The surface that the binder covers is mostly helical. It mixes aromatic side chains with acidic and polar ones, and beside it runs a short loop rich in arginine. It belongs to a VapC family toxin from an Alphaproteobacteria bacterium, the toxin half of a toxin-antitoxin pair. The binder is a nanobody, a single antibody domain that makes contact mainly through three loops, CDR1, CDR2 and CDR3. Everything said here about structure or binding comes out of a computer; nothing was measured in a laboratory.

Target sequence: MKILFDSHALFWFLYGDRRFSKRARAVIEADETISVASAVSVWEFANKFRLGKWPEANHIANFFLETMAEQGMEVLPISAPHAQRAGLIEGAHRDPFDRMLAAQSQIEQMPLVTADPAFKAFGIRTIW

Starting nanobody: EVQLLESGGGLVQPGGSLRLSCAASGRTSDILAMAWFRQAPGKERELVSEILRRGRKNYADSVKGRFTISRDNSKNTLYLQMNSLKPEDTAVYYCNALIQEDDRTKVYWGQGTLVTVSS

Computed backbone of the complex, before any changes:
Amino acid sequence: MKILFDSHALFWFLYGDRRFSKRARAVIEADETISVASAVSVWEFANKFRLGKWPEANHIANFFLETMAEQGMEVLPISAPHAQRAGLIEGAHRDPFDRMLAAQSQIEQMPLVTADPAFKAFGIRTIW
Amino acid sequence: EVQLLESGGGLVQPGGSLRLSCAASGRTSDILAMAWFRQAPGKERELVSEILRRGRKNYADSVKGRFTISRDNSKNTLYLQMNSLKPEDTAVYYCNALIQEDDRTKVYWGQGTLVTVSS
Repeated sequence: MKILFDSHALFWFLYGDRRFSKRARAVIEADETISVASAVSVWEFANKFRLGKWPEANHIANFFLETMAEQGMEVLPISAPHAQRAGLIEGAHRDPFDRMLAAQSQIEQMPLVTADPAFKAFGIRTIW
Repeated sequence: EVQLLESGGGLVQPGGSLRLSCAASGRTSDILAMAWFRQAPGKERELVSEILRRGRKNYADSVKGRFTISRDNSKNTLYLQMNSLKPEDTAVYYCNALIQEDDRTKVYWGQGTLVTVSS
């Protein structure tokens, strides 16, 4: 089973933040689970750091690919179909990074690891 | 709260070595990561290296193979061993820590230590 991380959940998981769900960690550590990180997450880390909205994200923005390789995580690129759906998805007033993650979760049929209940409005499966 | 104090900077010839230290004091049990940043004159501050609580290390491409980050958990002290130093390594080096405080991650900075690489 492949699972997709939202950006905050990914940060908490990688840095050992206590906010990361113990239930979600158990799912991730199962032998058959393949963890996937989106290219949109490194964009979100870098962008929100630059804007002063997420000062600690500078760390992972600089070392994203190395960290994914070390953790054995797949990196999902952004495709034109992903971008099209992200732009058109019903659920106005959502962060464009969240819209991309929801679109990728739908198209790739991967549950999203997220603590944010707002993702349920996109009709995707979430893990937390 | 955490306080960070750097030491070990100085003047060194090209090809030389220096070891930087950063002593962390205060509420240090919740440090998620520590890092070295540097800022050269007229340039933006850049991330040099980080070490996570569990020991994972990352390096900027410009310093890979020359710099080694390490941490002594018993002393809460971060180190940067800098070998094969080049004039472009001249900068103020800053210690940085990511600390979990309840439902937030907070960033702390040291005062910096100057490294000059010159003939």

Residues are numbered sequentially along each chain, not by an antibody scheme.

What holds the starting complex together? In CDR3, the binder's Leu98 lies against the target's Tyr15, Glu56 and His59, while Val107 covers Pro55 and Glu56. Gln100 bonds to Asp17 and Arg18 in the target's loop. In CDR2, Glu50 hydrogen-bonds to Tyr15 and His59, and Arg56 pairs with Glu70. In CDR1, Asp30 forms a salt bridge with Arg18. This design is the first reference, and each mutant is compared with the best design so far.

## Mutant 1: Thr105→Val

Position 105 is in CDR3. What happens when a hydroxyl group there gives way to a purely nonpolar side chain of similar size?

Prediction: the mutant is superior by the score and becomes the reference. Thr105 hydrogen-bonds to the target's Asp17 and Arg19 and rests on Glu56; Val105 keeps only the contact with Glu56. The contacts show a loss, so they don't explain the gain. Perhaps a nonpolar side chain simply suits this partly buried spot better.

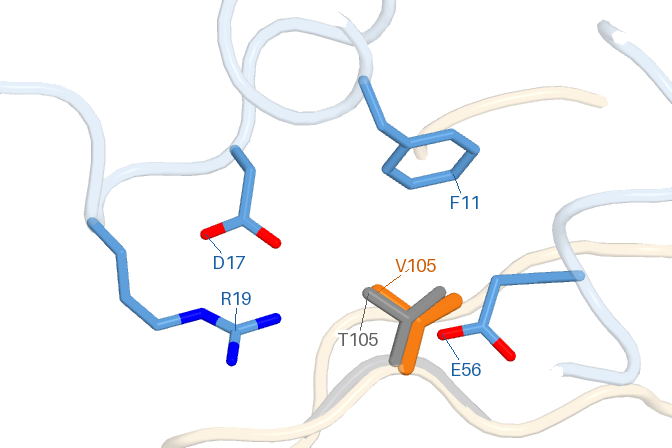
Thr105→Val near the target's Phe11, Asp17, Arg19 and Glu56, with the old side chain gray, the new one orange and the target's residues blue. Throughout, dashed lines are the polar contacts of just the one model drawn; the text counts only contacts that most of the models share.

## Mutant 2: Leu98→Val and Asp103→Asn

Both substitutions fall in CDR3. One shortens a nonpolar side chain; the other removes a negative charge. Can the loop take both?

Prediction: the mutant scores far below the reference, which stays. Leu98 had covered Tyr15, Glu56 and His59, and the backbone of Asp103 had bonded to Arg19. For the mutant, the model finds no placement it trusts. The smaller Val98 probably fills less of the space by Tyr15, but the two substitutions are not separated.

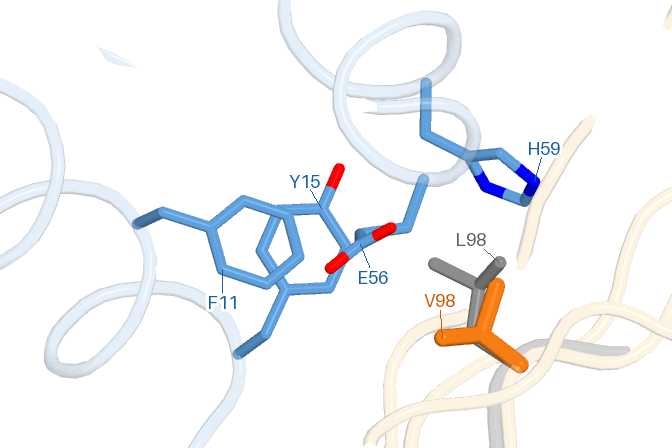
Leu98→Val, laid onto the earlier design's pose, near the target's Phe11, Tyr15, Glu56 and His59.

## Mutant 3: Gln100→Asp

Gln100, also in CDR3, faces the target's loop. Would a shorter, negatively charged side chain serve as well?

Prediction: computed binding goes down sharply, and the reference stands. Gln100 hydrogen-bonds to Asp17 and Arg18, including Arg18's backbone, and lies against both residues. With Asp100 that arrangement is no longer predicted with confidence. A likely reason is repulsion between Asp100 and the target's Asp17, both negative.

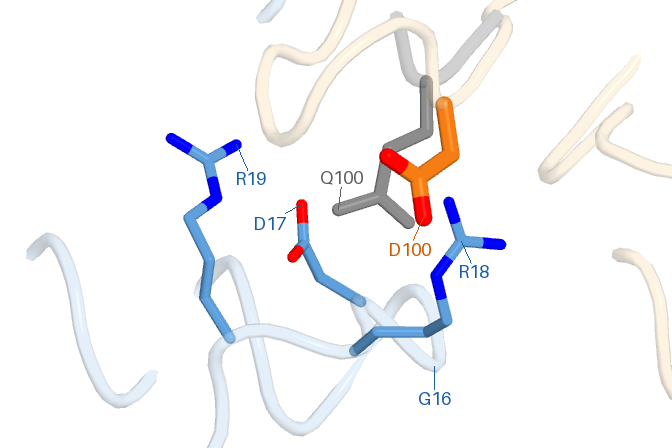
Gln100→Asp near the target's Gly16, Asp17, Arg18 and Arg19.

## Mutant 4: Ala33→Arg

In CDR1, Ala33 is one of the smallest side chains at the interface. Is there room for one of the largest?

Prediction: the mutant is far inferior by the score, so the reference is unchanged. Ala33 sits snugly on the target's Tyr15, and once arginine replaces it the model can't place the binder reliably. The long, charged side chain is probably too big for a space that alanine fits.

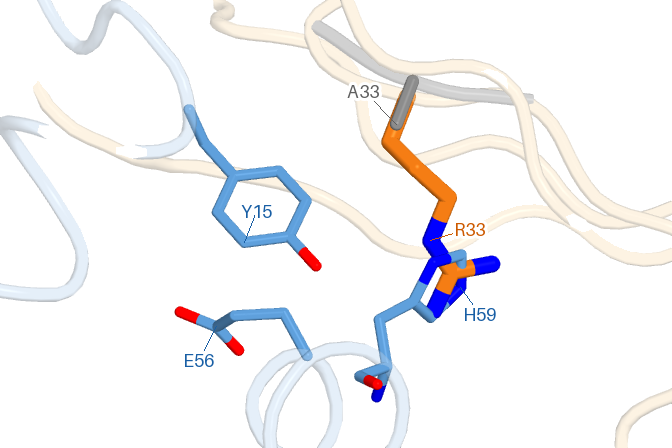
Ala33→Arg, laid onto the earlier design's pose, near the target's Tyr15, Glu56 and His59.

## Mutant 5: Asn96→Pro

Asn96 stands near the beginning of CDR3. What if its polar side chain becomes proline's nonpolar ring?

Prediction: a large drop in the score; the reference holds. Asn96 hydrogen-bonds to the target's His59, and the mutant yields no dependable pose. Proline's side chain can't form a hydrogen bond, which probably accounts for at least part of the loss.

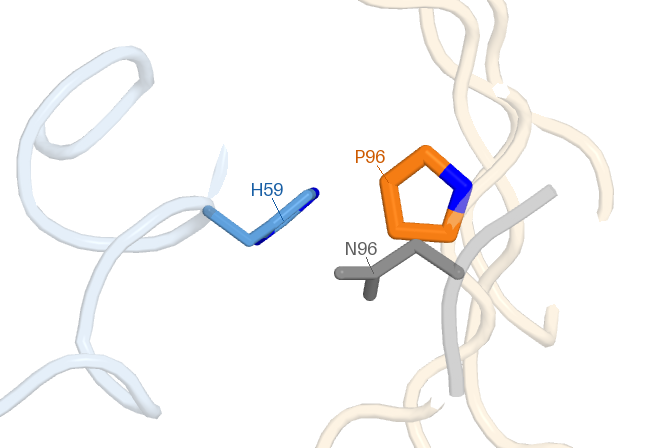
Asn96→Pro near the target's His59.

## Mutant 6: Arg56→Phe

Arg56, in CDR2, lies beside the target's acidic Glu70. Should an opposite charge be traded for an aromatic ring?

Prediction: the mutant scores above the reference and replaces it. Arg56 lies against Glu70; Phe56 covers both Glu70 and Thr67. Elsewhere, Leu32 gains contact with Tyr15, while Glu50 loses its hydrogen bond to, and its packing on, that same residue. The wider nonpolar contact of the ring may outweigh the lost charge.

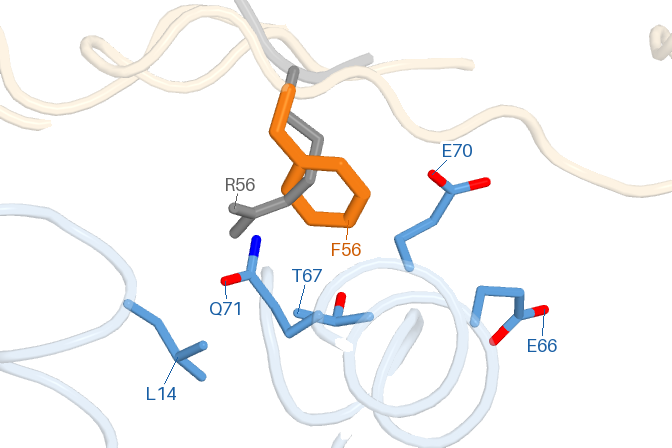
Arg56→Phe near the target's Leu14, Glu66, Thr67, Glu70 and Gln71.

## Mutant 7: Phe56→Tyr and Asp103→Lys

Now the new ring in CDR2 receives a hydroxyl group, while in CDR3 a negative side chain becomes a positive one. Do the two changes sit well together?

Prediction: computed binding falls a long way, and the reference remains. Phe56 had rested on Thr67 and Glu70, and the backbone of Asp103 had bonded to Arg19; neither contact is confidently predicted now. Lys103 would bring a positive charge towards the positive Arg19, a plausible cause, though this mutant alone can't assign the blame.

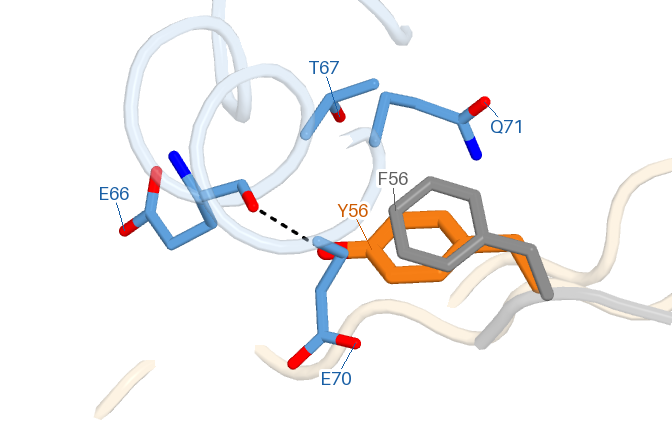
Phe56→Tyr near the target's Glu66, Thr67, Glu70 and Gln71.

## Mutant 8: Arg104→Lys

Arg104 is in CDR3. Does it matter which positively charged side chain stands there?

Prediction: hardly at all; the two designs score about level, and the reference is kept. Both side chains only graze the target's Arg19. Phe37, in the framework, picks up contact with His59 without a visible benefit. Since the charge is the same and the contact slight, little difference is to be expected.

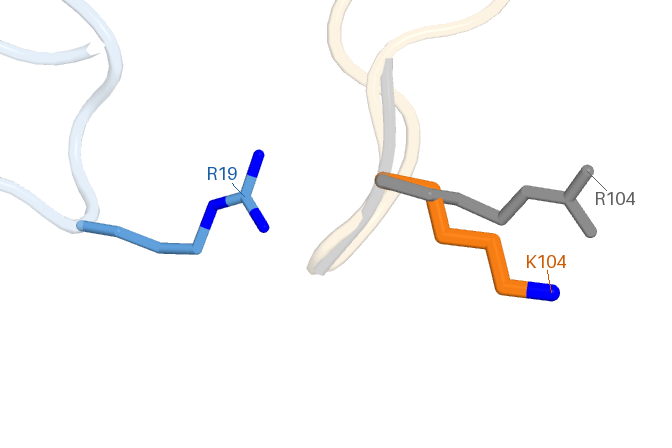
Arg104→Lys near the target's Arg19.

## Mutant 9: Arg53→Ser and Leu98→Gln

Arg53 in CDR2 becomes short and neutral, and Leu98 in CDR3 becomes polar. What does the pair do?

Prediction: the mutant ends up far below the reference, which carries on. The side chain of Arg53 had hydrogen-bonded to the backbone of Gly16, and Leu98 had covered Tyr15, Glu56 and His59. The model is no longer sure of either position. Polar Gln98 probably suits that nonpolar contact poorly, but the share owed to Ser53 is unknown.

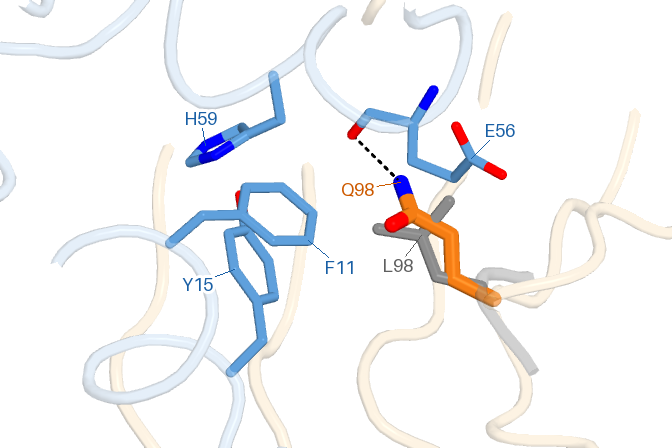
Leu98→Gln near the target's Phe11, Tyr15, Glu56 and His59.

## Mutant 10: Ile99→Val

Next door, Ile99 loses a single carbon. Does so small a trim in CDR3 register?

Prediction: computed binding is essentially unchanged, so the reference is not replaced. Neither side chain has a lasting contact with the target. Phe37 gains contact with His59, while the backbone of Asp102 loses its hydrogen bond to Arg18. A near-identical side chain facing no target residue gives little reason for change.

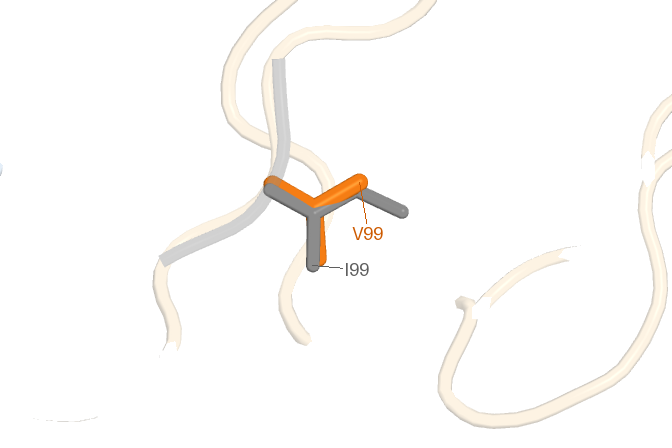
Ile99→Val, with no target residue close enough to be drawn.

## Mutant 11: Leu52→Met and Arg104→Gln

In CDR2, a branched nonpolar side chain becomes a longer, flexible one; in CDR3, Arg104 gives up its charge. Is the pair an asset or a burden?

Prediction: the mutant is superior by the score, and it is the new reference. Leu52 touches Tyr15, whereas Met52 reaches both Tyr15 and Thr67. Gln104 still only brushes Arg19. Phe37 gains contact with His59, and Glu50 regains its hydrogen bond and packing with Tyr15. Methionine's extra reach may help, but the credit can't be divided.

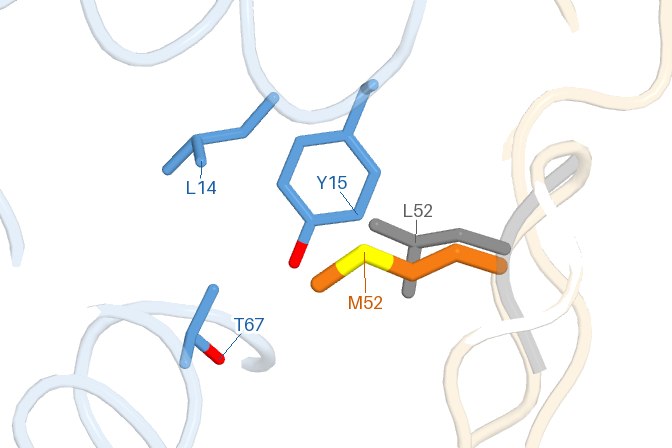
Leu52→Met near the target's Leu14, Tyr15 and Thr67.

## Mutant 12: Asp103→Tyr and Val107→Asn

Towards the end of CDR3, one position gains an aromatic ring and another turns from nonpolar to polar. Which way does the balance tip?

Prediction: strongly downwards, and the reference stays in place. Tyr103 keeps the backbone hydrogen bond to Arg19 and adds packing on it. Val107, however, had covered Pro55 and Glu56, and Asn107 makes only faint contact with them and His59. The loss of nonpolar cover at 107 is the likelier cause, though not an isolated one.

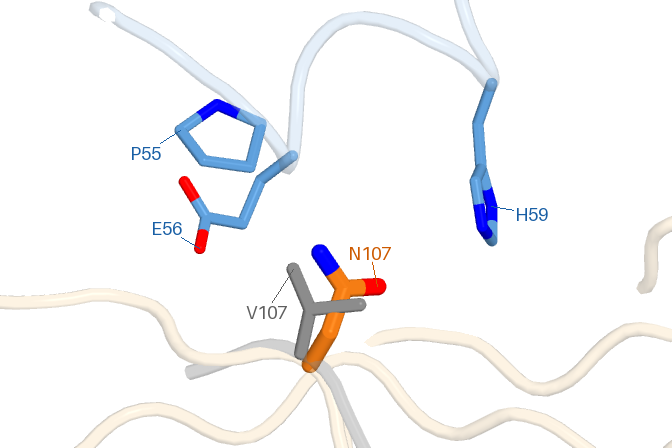
Val107→Asn near the target's Pro55, Glu56 and His59.

## Mutant 13: Leu32→Phe

Leu32, in CDR1, touches the target's Tyr15. Would a larger, aromatic side chain make more of the position?

Prediction: the mutant is much inferior by the score, and the reference survives. Phe32 does touch more, reaching Gly16 and Asp17 as well as Tyr15. Yet Glu50 loses its hydrogen bond and packing with Tyr15, and Arg54 loses its hydrogen bond to the backbone of Phe13. The bulkier ring probably disturbs its neighbours.

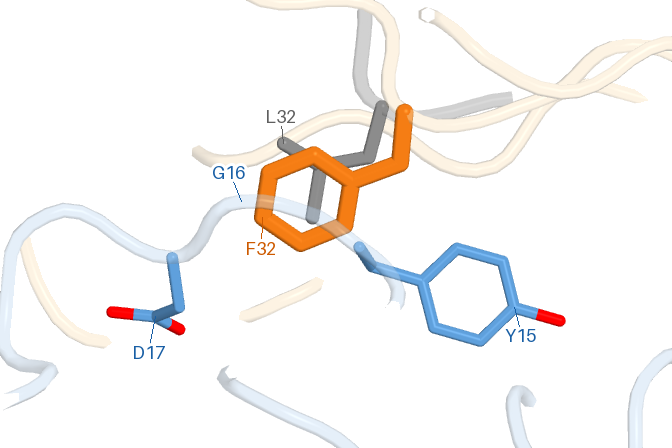
Leu32→Phe near the target's Tyr15, Gly16 and Asp17.

## Mutant 14: Phe56→Tyr and Val107→Glu

The hydroxyl group returns to position 56, this time alongside a negative charge at 107. How does the reference compare?

Prediction: the reference stays well ahead, as the mutant scores far lower. Tyr56 touches Glu70 and adds Gln71. Glu107 gains a hydrogen bond to Asn58 but gives up Val107's packing on Pro55 and Glu56. Gln100 and Asp103 also gain contacts, with Arg18 and Arg19. Placing Glu107 near the target's Glu56, negative beside negative, is a likely cost.

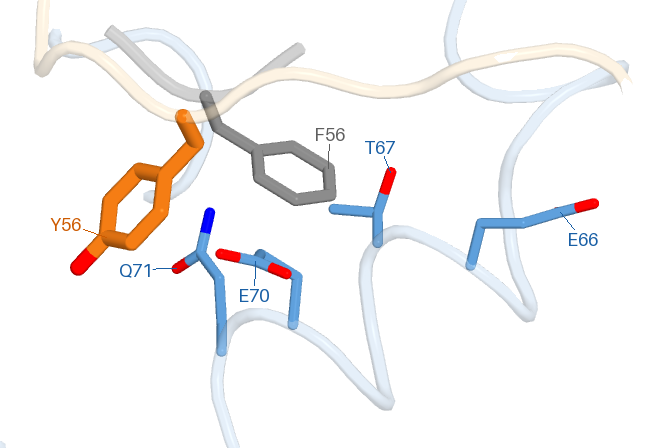
Phe56→Tyr near the target's Glu66, Thr67, Glu70 and Gln71.

## Mutant 15: Arg54→Phe and Ile99→Val

In CDR2, Arg54 lies near the target's Arg25, a like charge. What if an aromatic ring takes its place while Ile99 is trimmed again?

Prediction: no real change in computed binding; the reference is retained. Arg54's side chain had hydrogen-bonded to the backbone of Phe13; Phe54 rests on Gly16 instead, and Met52 gains Leu14. Position 99 still has no lasting contact. The lost hydrogen bond and the relief from like charges may roughly cancel.

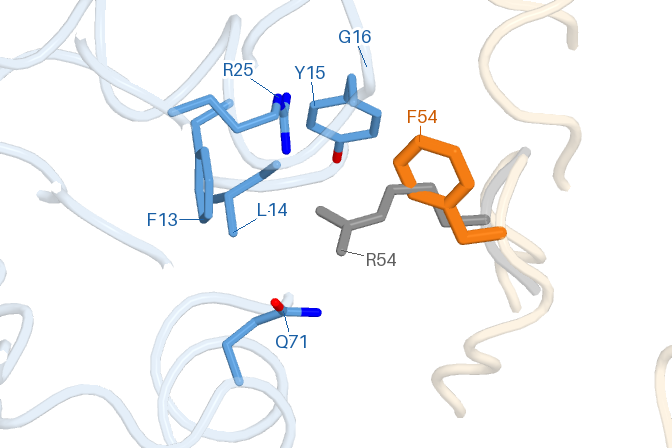
Arg54→Phe near the target's Phe13, Leu14, Tyr15, Gly16, Arg25 and Gln71.

## Mutant 16: Phe56→Tyr

What does the hydroxyl group at 56 do by itself?

Prediction: very little; the mutant scores on a par with the reference, which is kept. Phe56 touches Glu70, and Tyr56 touches Glu70 and Gln71. The aromatic ring, common to both, probably does most of the work. Tested on the same reference as mutant 14, this result points to Val107→Glu as the main source of that mutant's loss.

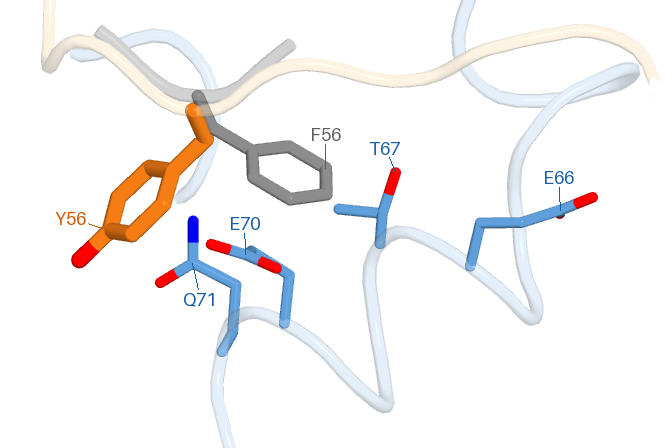
Phe56→Tyr on its own, near the target's Glu66, Thr67, Glu70 and Gln71.

## Mutant 17: Tyr59→Asp

Tyr59, at the edge of CDR2, lies near the target's Phe63. Can a small, negative side chain replace its ring?

Prediction: the mutant scores below the reference, plainly but not drastically, and is not adopted. Both side chains make only marginal contact with Phe63, so the contacts scarcely explain the drop. A charged group may simply be less at ease than a ring beside an aromatic residue.

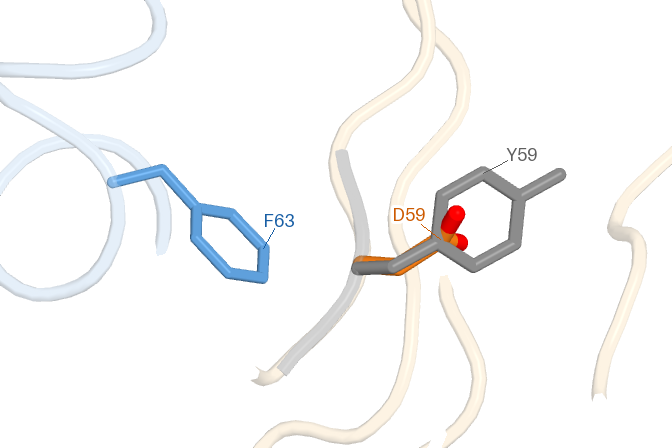
Tyr59→Asp near the target's Phe63.

## What this target wants

The best design overall is mutant 11, which combines Thr105→Val, Arg56→Phe, Leu52→Met and Arg104→Gln. It scores far above the starting nanobody, and the model is confident of its interface.

Final design: EVQLLESGGGLVQPGGSLRLSCAASGRTSDILAMAWFRQAPGKERELVSEIMRRGFKNYADSVKGRFTISRDNSKNTLYLQMNSLKPEDTAVYYCNALIQEDDQVKVYWGQGTLVTVSS

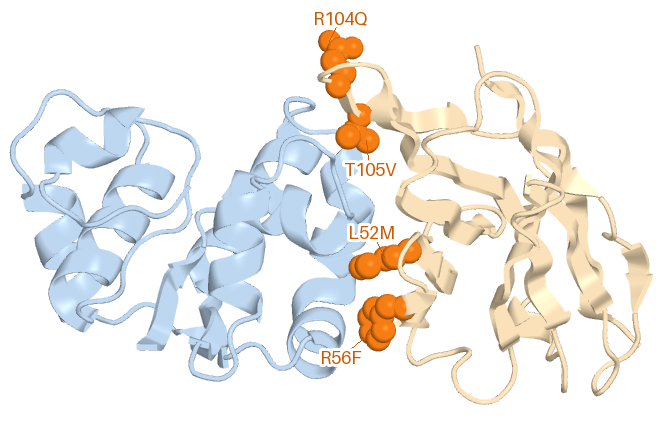
The whole final complex, with the target pale blue, the binder pale orange and the side chains that differ from the start shown as orange spheres.

The predictions favor a binder that sets nonpolar side chains around the target's Tyr15, Pro55 and Glu56. Position 33 wants to stay small, and position 32 prefers leucine to phenylalanine. Leucine is the safest choice at 98, and valine at 107, although their replacements were never tried alone. An aromatic ring suits 56, with or without a hydroxyl group, and valine suits 105. Methionine at 52 and glutamine at 104 did well together, so their separate merits remain open.

Polar side chains matter where they have definite partners: Asn96 with His59, and Gln100 with Asp17 and Arg18. Glu50, bonded to Tyr15 and His59, was never varied, nor was Asp30, opposite Arg18. Position 99 tolerates a small trim.

What should be avoided? Above all, negative charge facing Asp17 and, probably, Glu56; bulk at 32 or 33; and proline at 96. Lysine at 103, towards Arg19, is also suspect. More contact is no guarantee of a better score: Phe32 touches more of the target than Leu32 and fares far worse, while Val105 gives up hydrogen bonds and fares better.